Designing a nanobody against a bacterial nucleotidyltransferase domain

The target, a bacterial nucleotidyltransferase domain-containing protein: MLSETDQQIVNRFKGLLHEQGVPVEDLIVFGSRARGDAETDSDLDILIVVSRKDKEVVRIVDHCAWEIGFNESIIIQPVVMTHQQAYESPERVSLLMQAVREEGVHV

The starting nanobody: QVQLQESGGGLVEAGGSLRLSCLGSGLGSSFVIMGWFRQAPGKEREFVASISLITGSTNYADSVKGRFTISRDNAKNTVYLQMSSLKPEDTAVYYCAGLTEGRQRVWGQGTQVTVSS

The site centres on a helical stretch of the target that presents His63, Trp66, Glu67, Phe70 and Asn71, and continues through a loop at Ser73 to a strand at Ile75. All structures and binding effects here are model predictions, not experimental findings. Numbering is sequential along each chain, without an antibody scheme. Each variant is made from and compared with the incumbent, the best design so far.

1. The binder's Ser57, in CDR2, only grazes the target's Glu67. Does S57R loosen the binder's hold? No, the predicted hold becomes firmer, and this variant becomes the incumbent. Arg57 forms salt bridges with the target's Glu19 and Glu67, while the binder's Arg103 gains contact with the target's Pro78. A long, positive side chain probably suits these acidic neighbours.

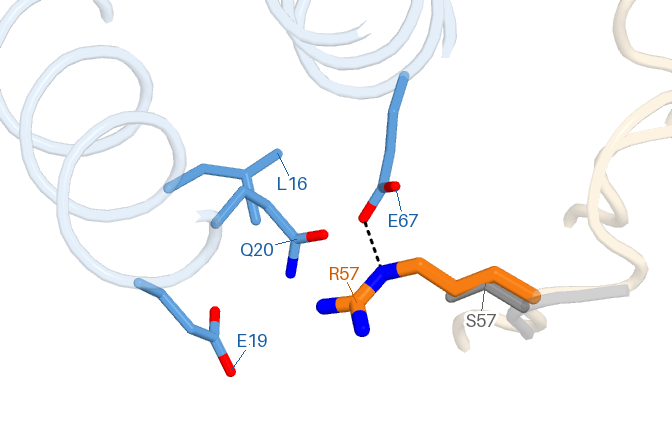
S57R beside the target's Glu19 and Glu67, with the old side chain gray, the new one orange and target residues blue. Each close-up shows one of several predicted models, with close polar atoms joined by dashes; the discussion ignores those that don't recur across predictions.

2. The binder's Arg57 now pairs with the target's Glu19 and Glu67. Would R57Y be worth keeping? No, predicted binding declines. Tyr57 rests against Glu67 without the salt bridges. The binder's Asn59 also loses its hydrogen bond to Glu67, and its Arg103 leaves the target's Pro78. An aromatic ring seems a poor substitute for the charge.

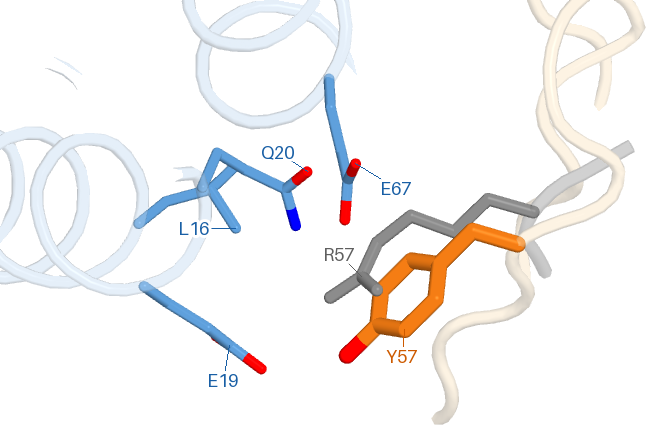
R57Y near the target's Glu19 and Glu67.

3. In CDR3, the binder's Arg103 forms a salt bridge with the target's Asp62, lies against Ile75 and Pro78, and hydrogen-bonds to the backbone of Ile76. What does R103N do to binding? It enhances predicted binding, so the incumbent now carries S57R/R103N. Asn103 keeps only the contact with Ile75, and the contacts therefore do not explain the gain.

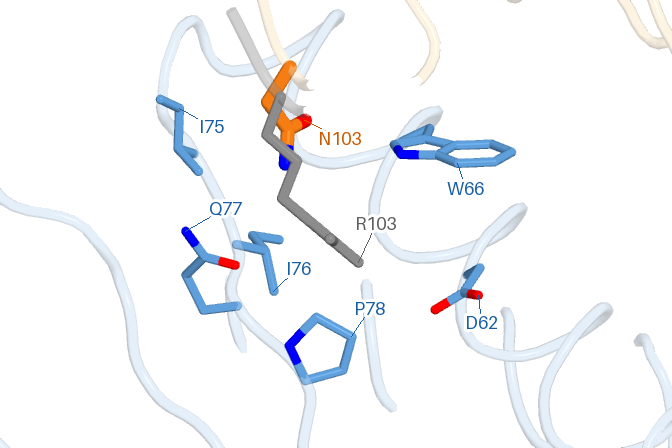
R103N among the target's Asp62, Ile75, Ile76 and Pro78.

4. The binder's Arg57 lies along the target's Glu67 and pairs with both it and Glu19. Does R57E damage binding? It does: predicted binding suffers greatly, and the variant has no reliable placement on the target. The likely cause is repulsion between the new carboxylate and the target's glutamates.

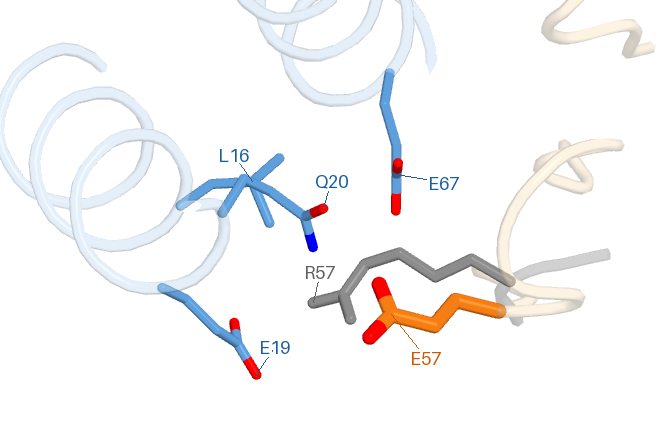
R57E with the target's Leu16, Glu19, Gln20 and Glu67.

5. The binder's Ser52, in CDR2, has no lasting contact with the target. Does S52N weaken the hold? No, the modelled hold is about the same, and the incumbent stays. Asn52 hydrogen-bonds to the target's His63 and Glu67, and the binder's Phe47 reaches the target's Phe70. However, the binder's Asn59 loses its bond to Glu67, so gains and losses may cancel.

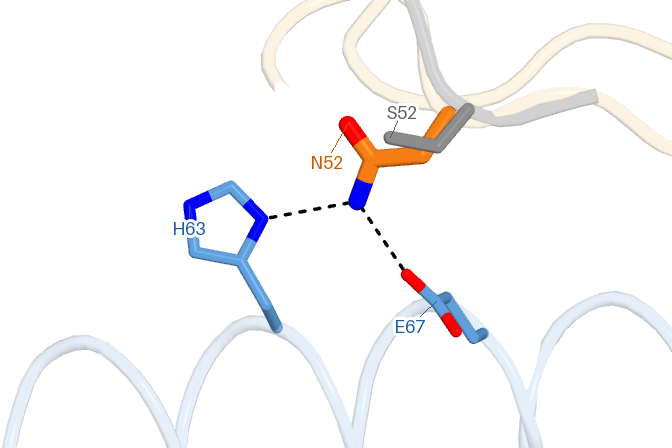
S52N beside the target's His63 and Glu67.

6. Also in CDR2, the binder's Ile54 sits against the target's His63. Is I54H worth adopting? Not especially; predicted binding barely changes. His54 keeps that contact, while the binder's Arg57 lies less closely against the target's Glu67. Either side chain appears able to cover His63.

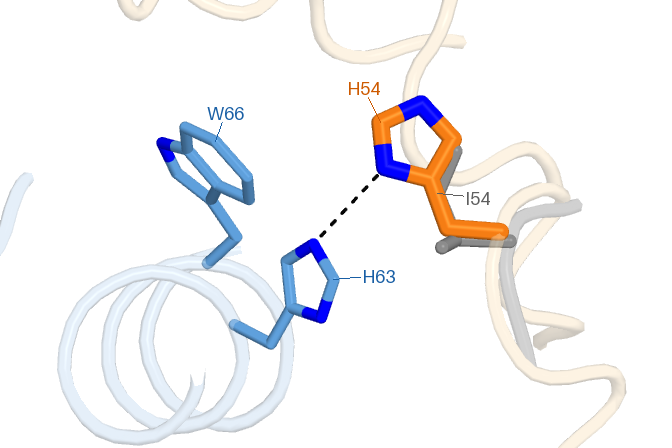
I54H near the target's His63 and Trp66.

7. The binder's Arg105, in CDR3, touches the target's Phe70 and Ser73 and hydrogen-bonds to the backbone of Gly69 and Phe70. How does R105H affect binding? It leaves predicted binding essentially unchanged and is not kept. His105 lies against the target's Ser73, Ile74 and Ile75, bonding to the Ile74 backbone, and the binder's Phe47 gains contact with Phe70. One backbone attachment apparently substitutes for another.

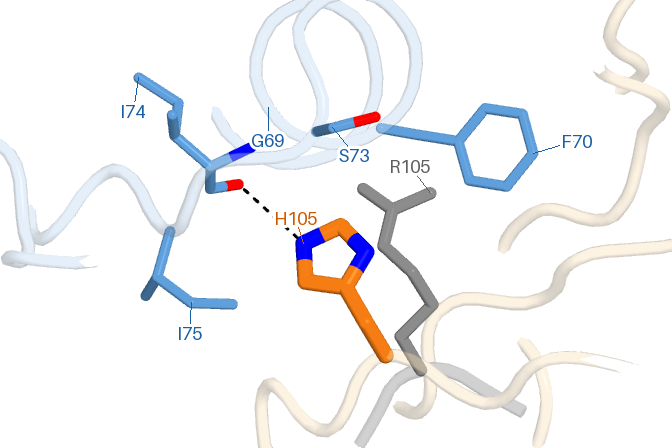
R105H along the target's Gly69, Phe70, Ser73, Ile74 and Ile75.

8. In CDR1, the binder's Met34 just brushes the target's Phe70. Does M34W harm binding? It does not; computed binding is stable, and the incumbent stands. Trp34 is equally distant from Phe70, though the binder's Arg57 gains a hydrogen bond to the target's Gln20. Position 34 probably points into the nanobody, where extra bulk adds little to the interface.

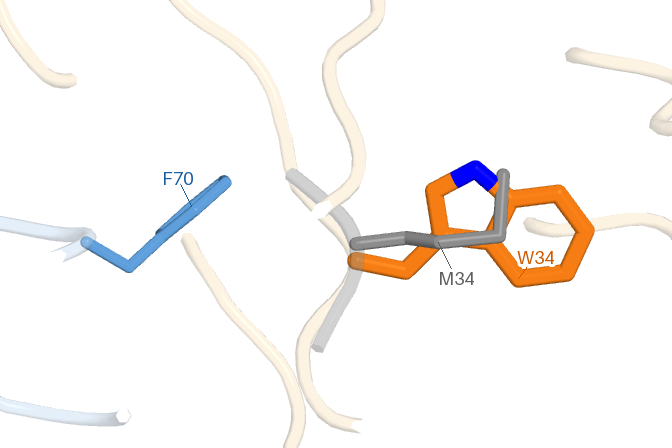
M34W with the target's Phe70.

9. The binder's Ala97, at the start of CDR3, nestles against the target's Phe70. Does A97P reduce the hold? No, the predicted hold is largely unaffected, and Ala97 stays. Proline makes the same contact, suggesting that either compact, nonpolar residue fits beside the ring.

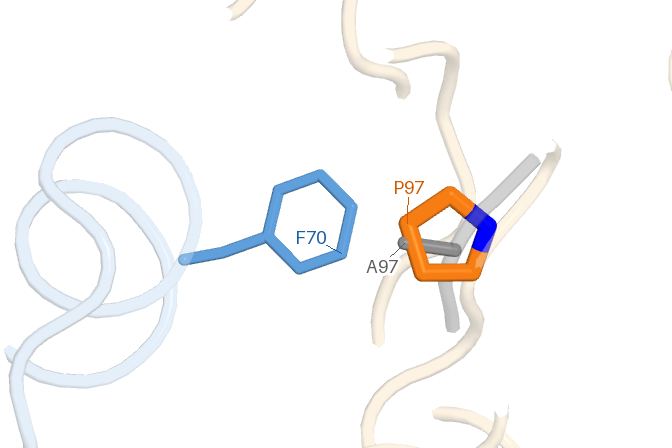
A97P next to the target's Phe70.

10. The binder's Val32, in CDR1, leans on the target's Trp66. If V32T were made, would it be worth keeping? No, binding is predicted to decline. Thr32 still meets Trp66, but the binder's Glu101 no longer does. Threonine has nearly the shape of valine, with a hydroxyl in place of a methyl, so the indole seems to prefer a nonpolar neighbour here.

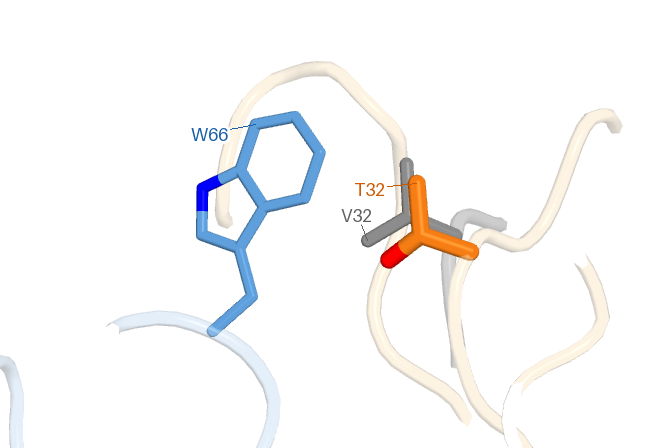
V32T against the target's Trp66.

11. The binder's Arg57 still makes its salt bridges to the target's Glu19 and Glu67. What does R57Q do to binding? It impairs predicted binding. Gln57 only skims the target's Gln20 and Glu67. With neutral serine, tyrosine and glutamine all trailing arginine, and glutamate far behind, positive charge is the likeliest requirement.

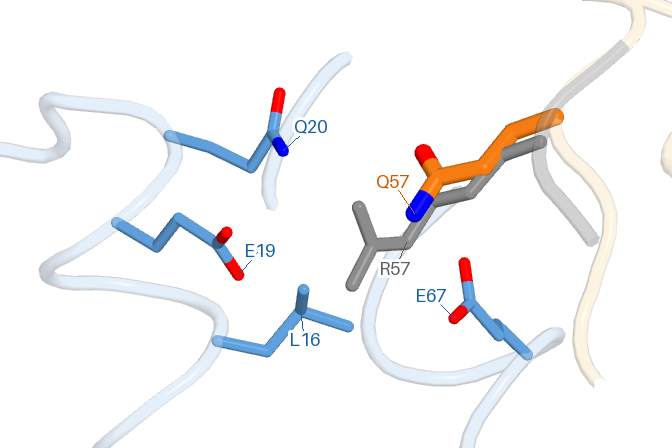
R57Q near the target's Glu19, Gln20 and Glu67.

12. In CDR2, the binder's Ser50 touches the target's Phe70 and hydrogen-bonds to Asn71, while the binder's Ile54 covers the target's His63. Does S50W/I54G damage binding? It does, severely in the prediction, and no dependable bound arrangement emerges. Tryptophan may crowd Phe70 and Asn71, and glycine would uncover His63, but the effects cannot be separated.

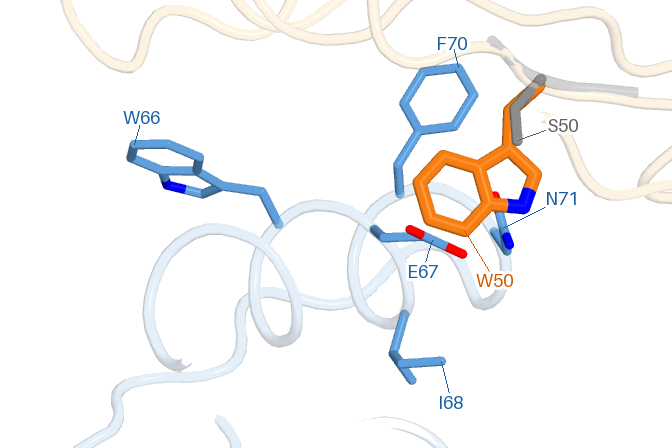
S50W, laid onto the earlier design's pose, by the target's Glu67, Phe70 and Asn71.

13. The binder's Ser50 meets the target's Phe70 and Asn71, and the binder's Asn103 rests on the target's Ile75. Does S50D/N103F weaken the hold? Yes, the predicted hold is much reduced, and the binder's position becomes uncertain. Aspartate would put a charge beside Phe70 and near the acidic Glu67, although the bulky phenylalanine at 103 could also contribute.

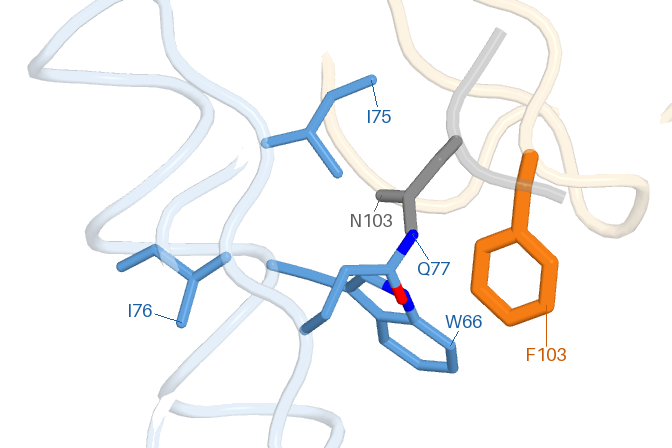
N103F, laid onto the earlier design's pose, near the target's Trp66, Ile75 and Ile76.

14. In CDR3, the binder's Leu99 touches the target's Trp66 and Phe70, while the binder's Ser50 meets Phe70 and Asn71. Would S50D/L99V be worth adopting? No, predicted binding falls steeply, leaving no trustworthy complex to inspect. The shorter valine may fail to span both rings. S50D is common to this variant and the previous one, which makes it a suspect without isolating it.

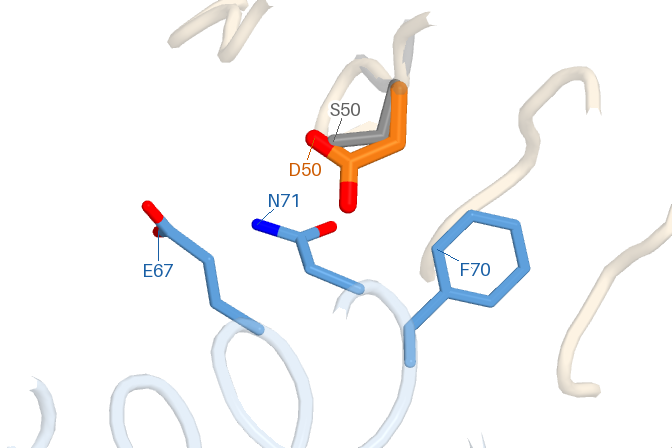
S50D, laid onto the earlier design's pose, beside the target's Glu67, Phe70 and Asn71.

15. The binder's Glu101, in CDR3, lies against the target's Trp66, and the binder's Ser50 touches Phe70 and bonds to Asn71. What does S50G/E101Y do? It greatly impairs predicted binding, and the model cannot place the binder with confidence. Glycine removes the hydroxyl at position 50, and tyrosine may crowd Trp66. These pairings suggest that Ser50 matters, but it is never replaced alone.

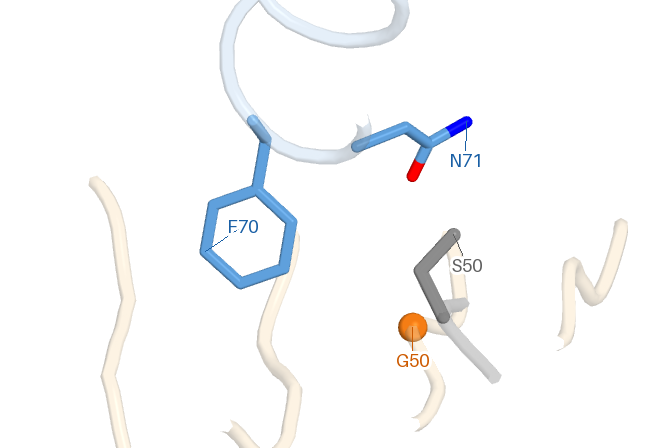
S50G with the target's Phe70 and Asn71.

16. In CDR1, the binder's Ile33 contacts the target's Trp66, Glu67 and Phe70, while the binder's Gly35 lightly touches Phe70. Does I33G/G35A hurt binding? It does; predicted binding suffers heavily, with no convincing fit to the target. Removing the isoleucine side chain may leave a hollow between the rings, and the added methyl at 35 may crowd Phe70.

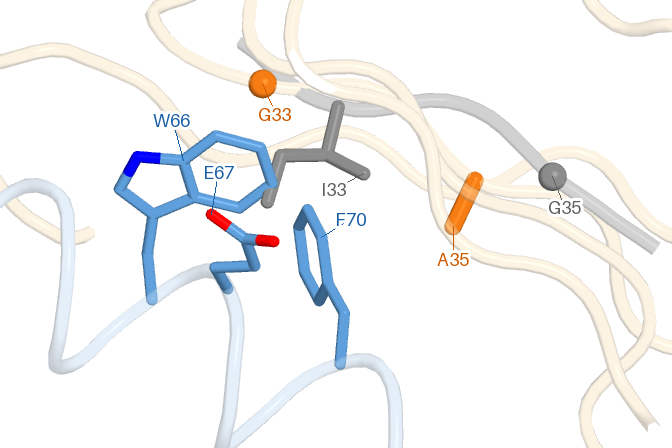
I33G/G35A facing the target's Trp66, Glu67 and Phe70.

17. The binder's Ile33 lies against the target's Trp66, Glu67 and Phe70, whereas the binder's Thr100, in CDR3, makes no consistent contact. Does I33M/T100D loosen the hold? No, the predicted hold becomes firmer, and both replacements join the incumbent. Met33 keeps the same partners, Asp100 grazes Trp66, and the binder's Arg57 gains a hydrogen bond to the target's Gln20. Flexible methionine may settle better between the rings, but neither replacement can be credited alone.

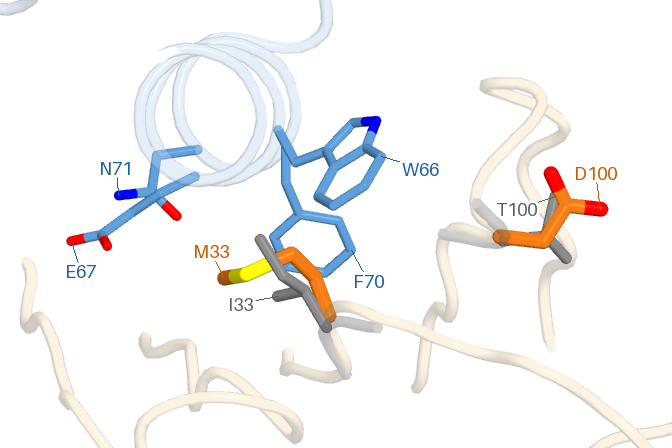
I33M/T100D by the target's Trp66, Glu67, Phe70 and Asn71.

18. In this new incumbent, the binder's Ile54 still covers the target's His63. Is I54H worth keeping here? Not especially; computed binding hardly moves, so Ile54 remains. His54 preserves the contact, while the binder's Arg57 trades its hydrogen bond to the target's Gln20 for a salt bridge with Glu19. Position 54 again appears to accept either residue.

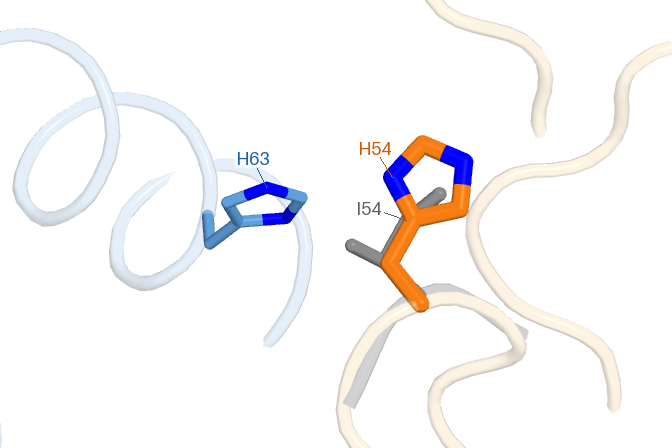
I54H against the target's His63.

The best design carries I33M/S57R/T100D/R103N and is predicted to bind far better than the starting nanobody, with a confidently modelled interface.

Its sequence is: QVQLQESGGGLVEAGGSLRLSCLGSGLGSSFVMMGWFRQAPGKEREFVASISLITGRTNYADSVKGRFTISRDNAKNTVYLQMSSLKPEDTAVYYCAGLDEGNQRVWGQGTQVTVSS

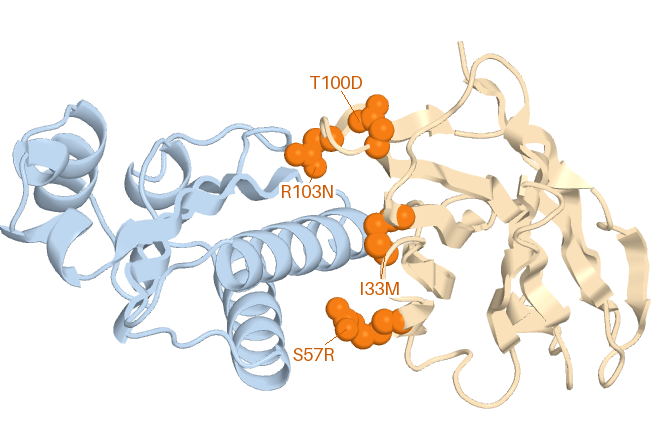
The whole final complex, with the target pale blue, the binder pale orange and side chains that differ from the start as orange spheres.

What does this target want from a binder? The predictions favor nonpolar cover for its Trp66 and Phe70. The binder's Met33 and Leu99 touch both rings, Val32 borders Trp66, and Phe37 and a compact residue at 97 flank Phe70. Around this core, they favor a positive side chain at binder position 57, where arginine pairs with the target's Glu67 and can reach Glu19 or Gln20. The binder's Asn59 also bonds to Glu67, and its small, polar Ser50 bonds to the target's Asn71.

At the edges of the binder's footprint, asparagine is preferred to arginine at 103, and aspartate at 100 is supported only together with Met33. Histidine is tolerated at 54 and 105. The predictions argue against neutral and especially acidic residues at 57, and against threonine at 32. Replacing Ser50 or stripping the side chain from 33 also looks risky, though that evidence comes only from paired replacements.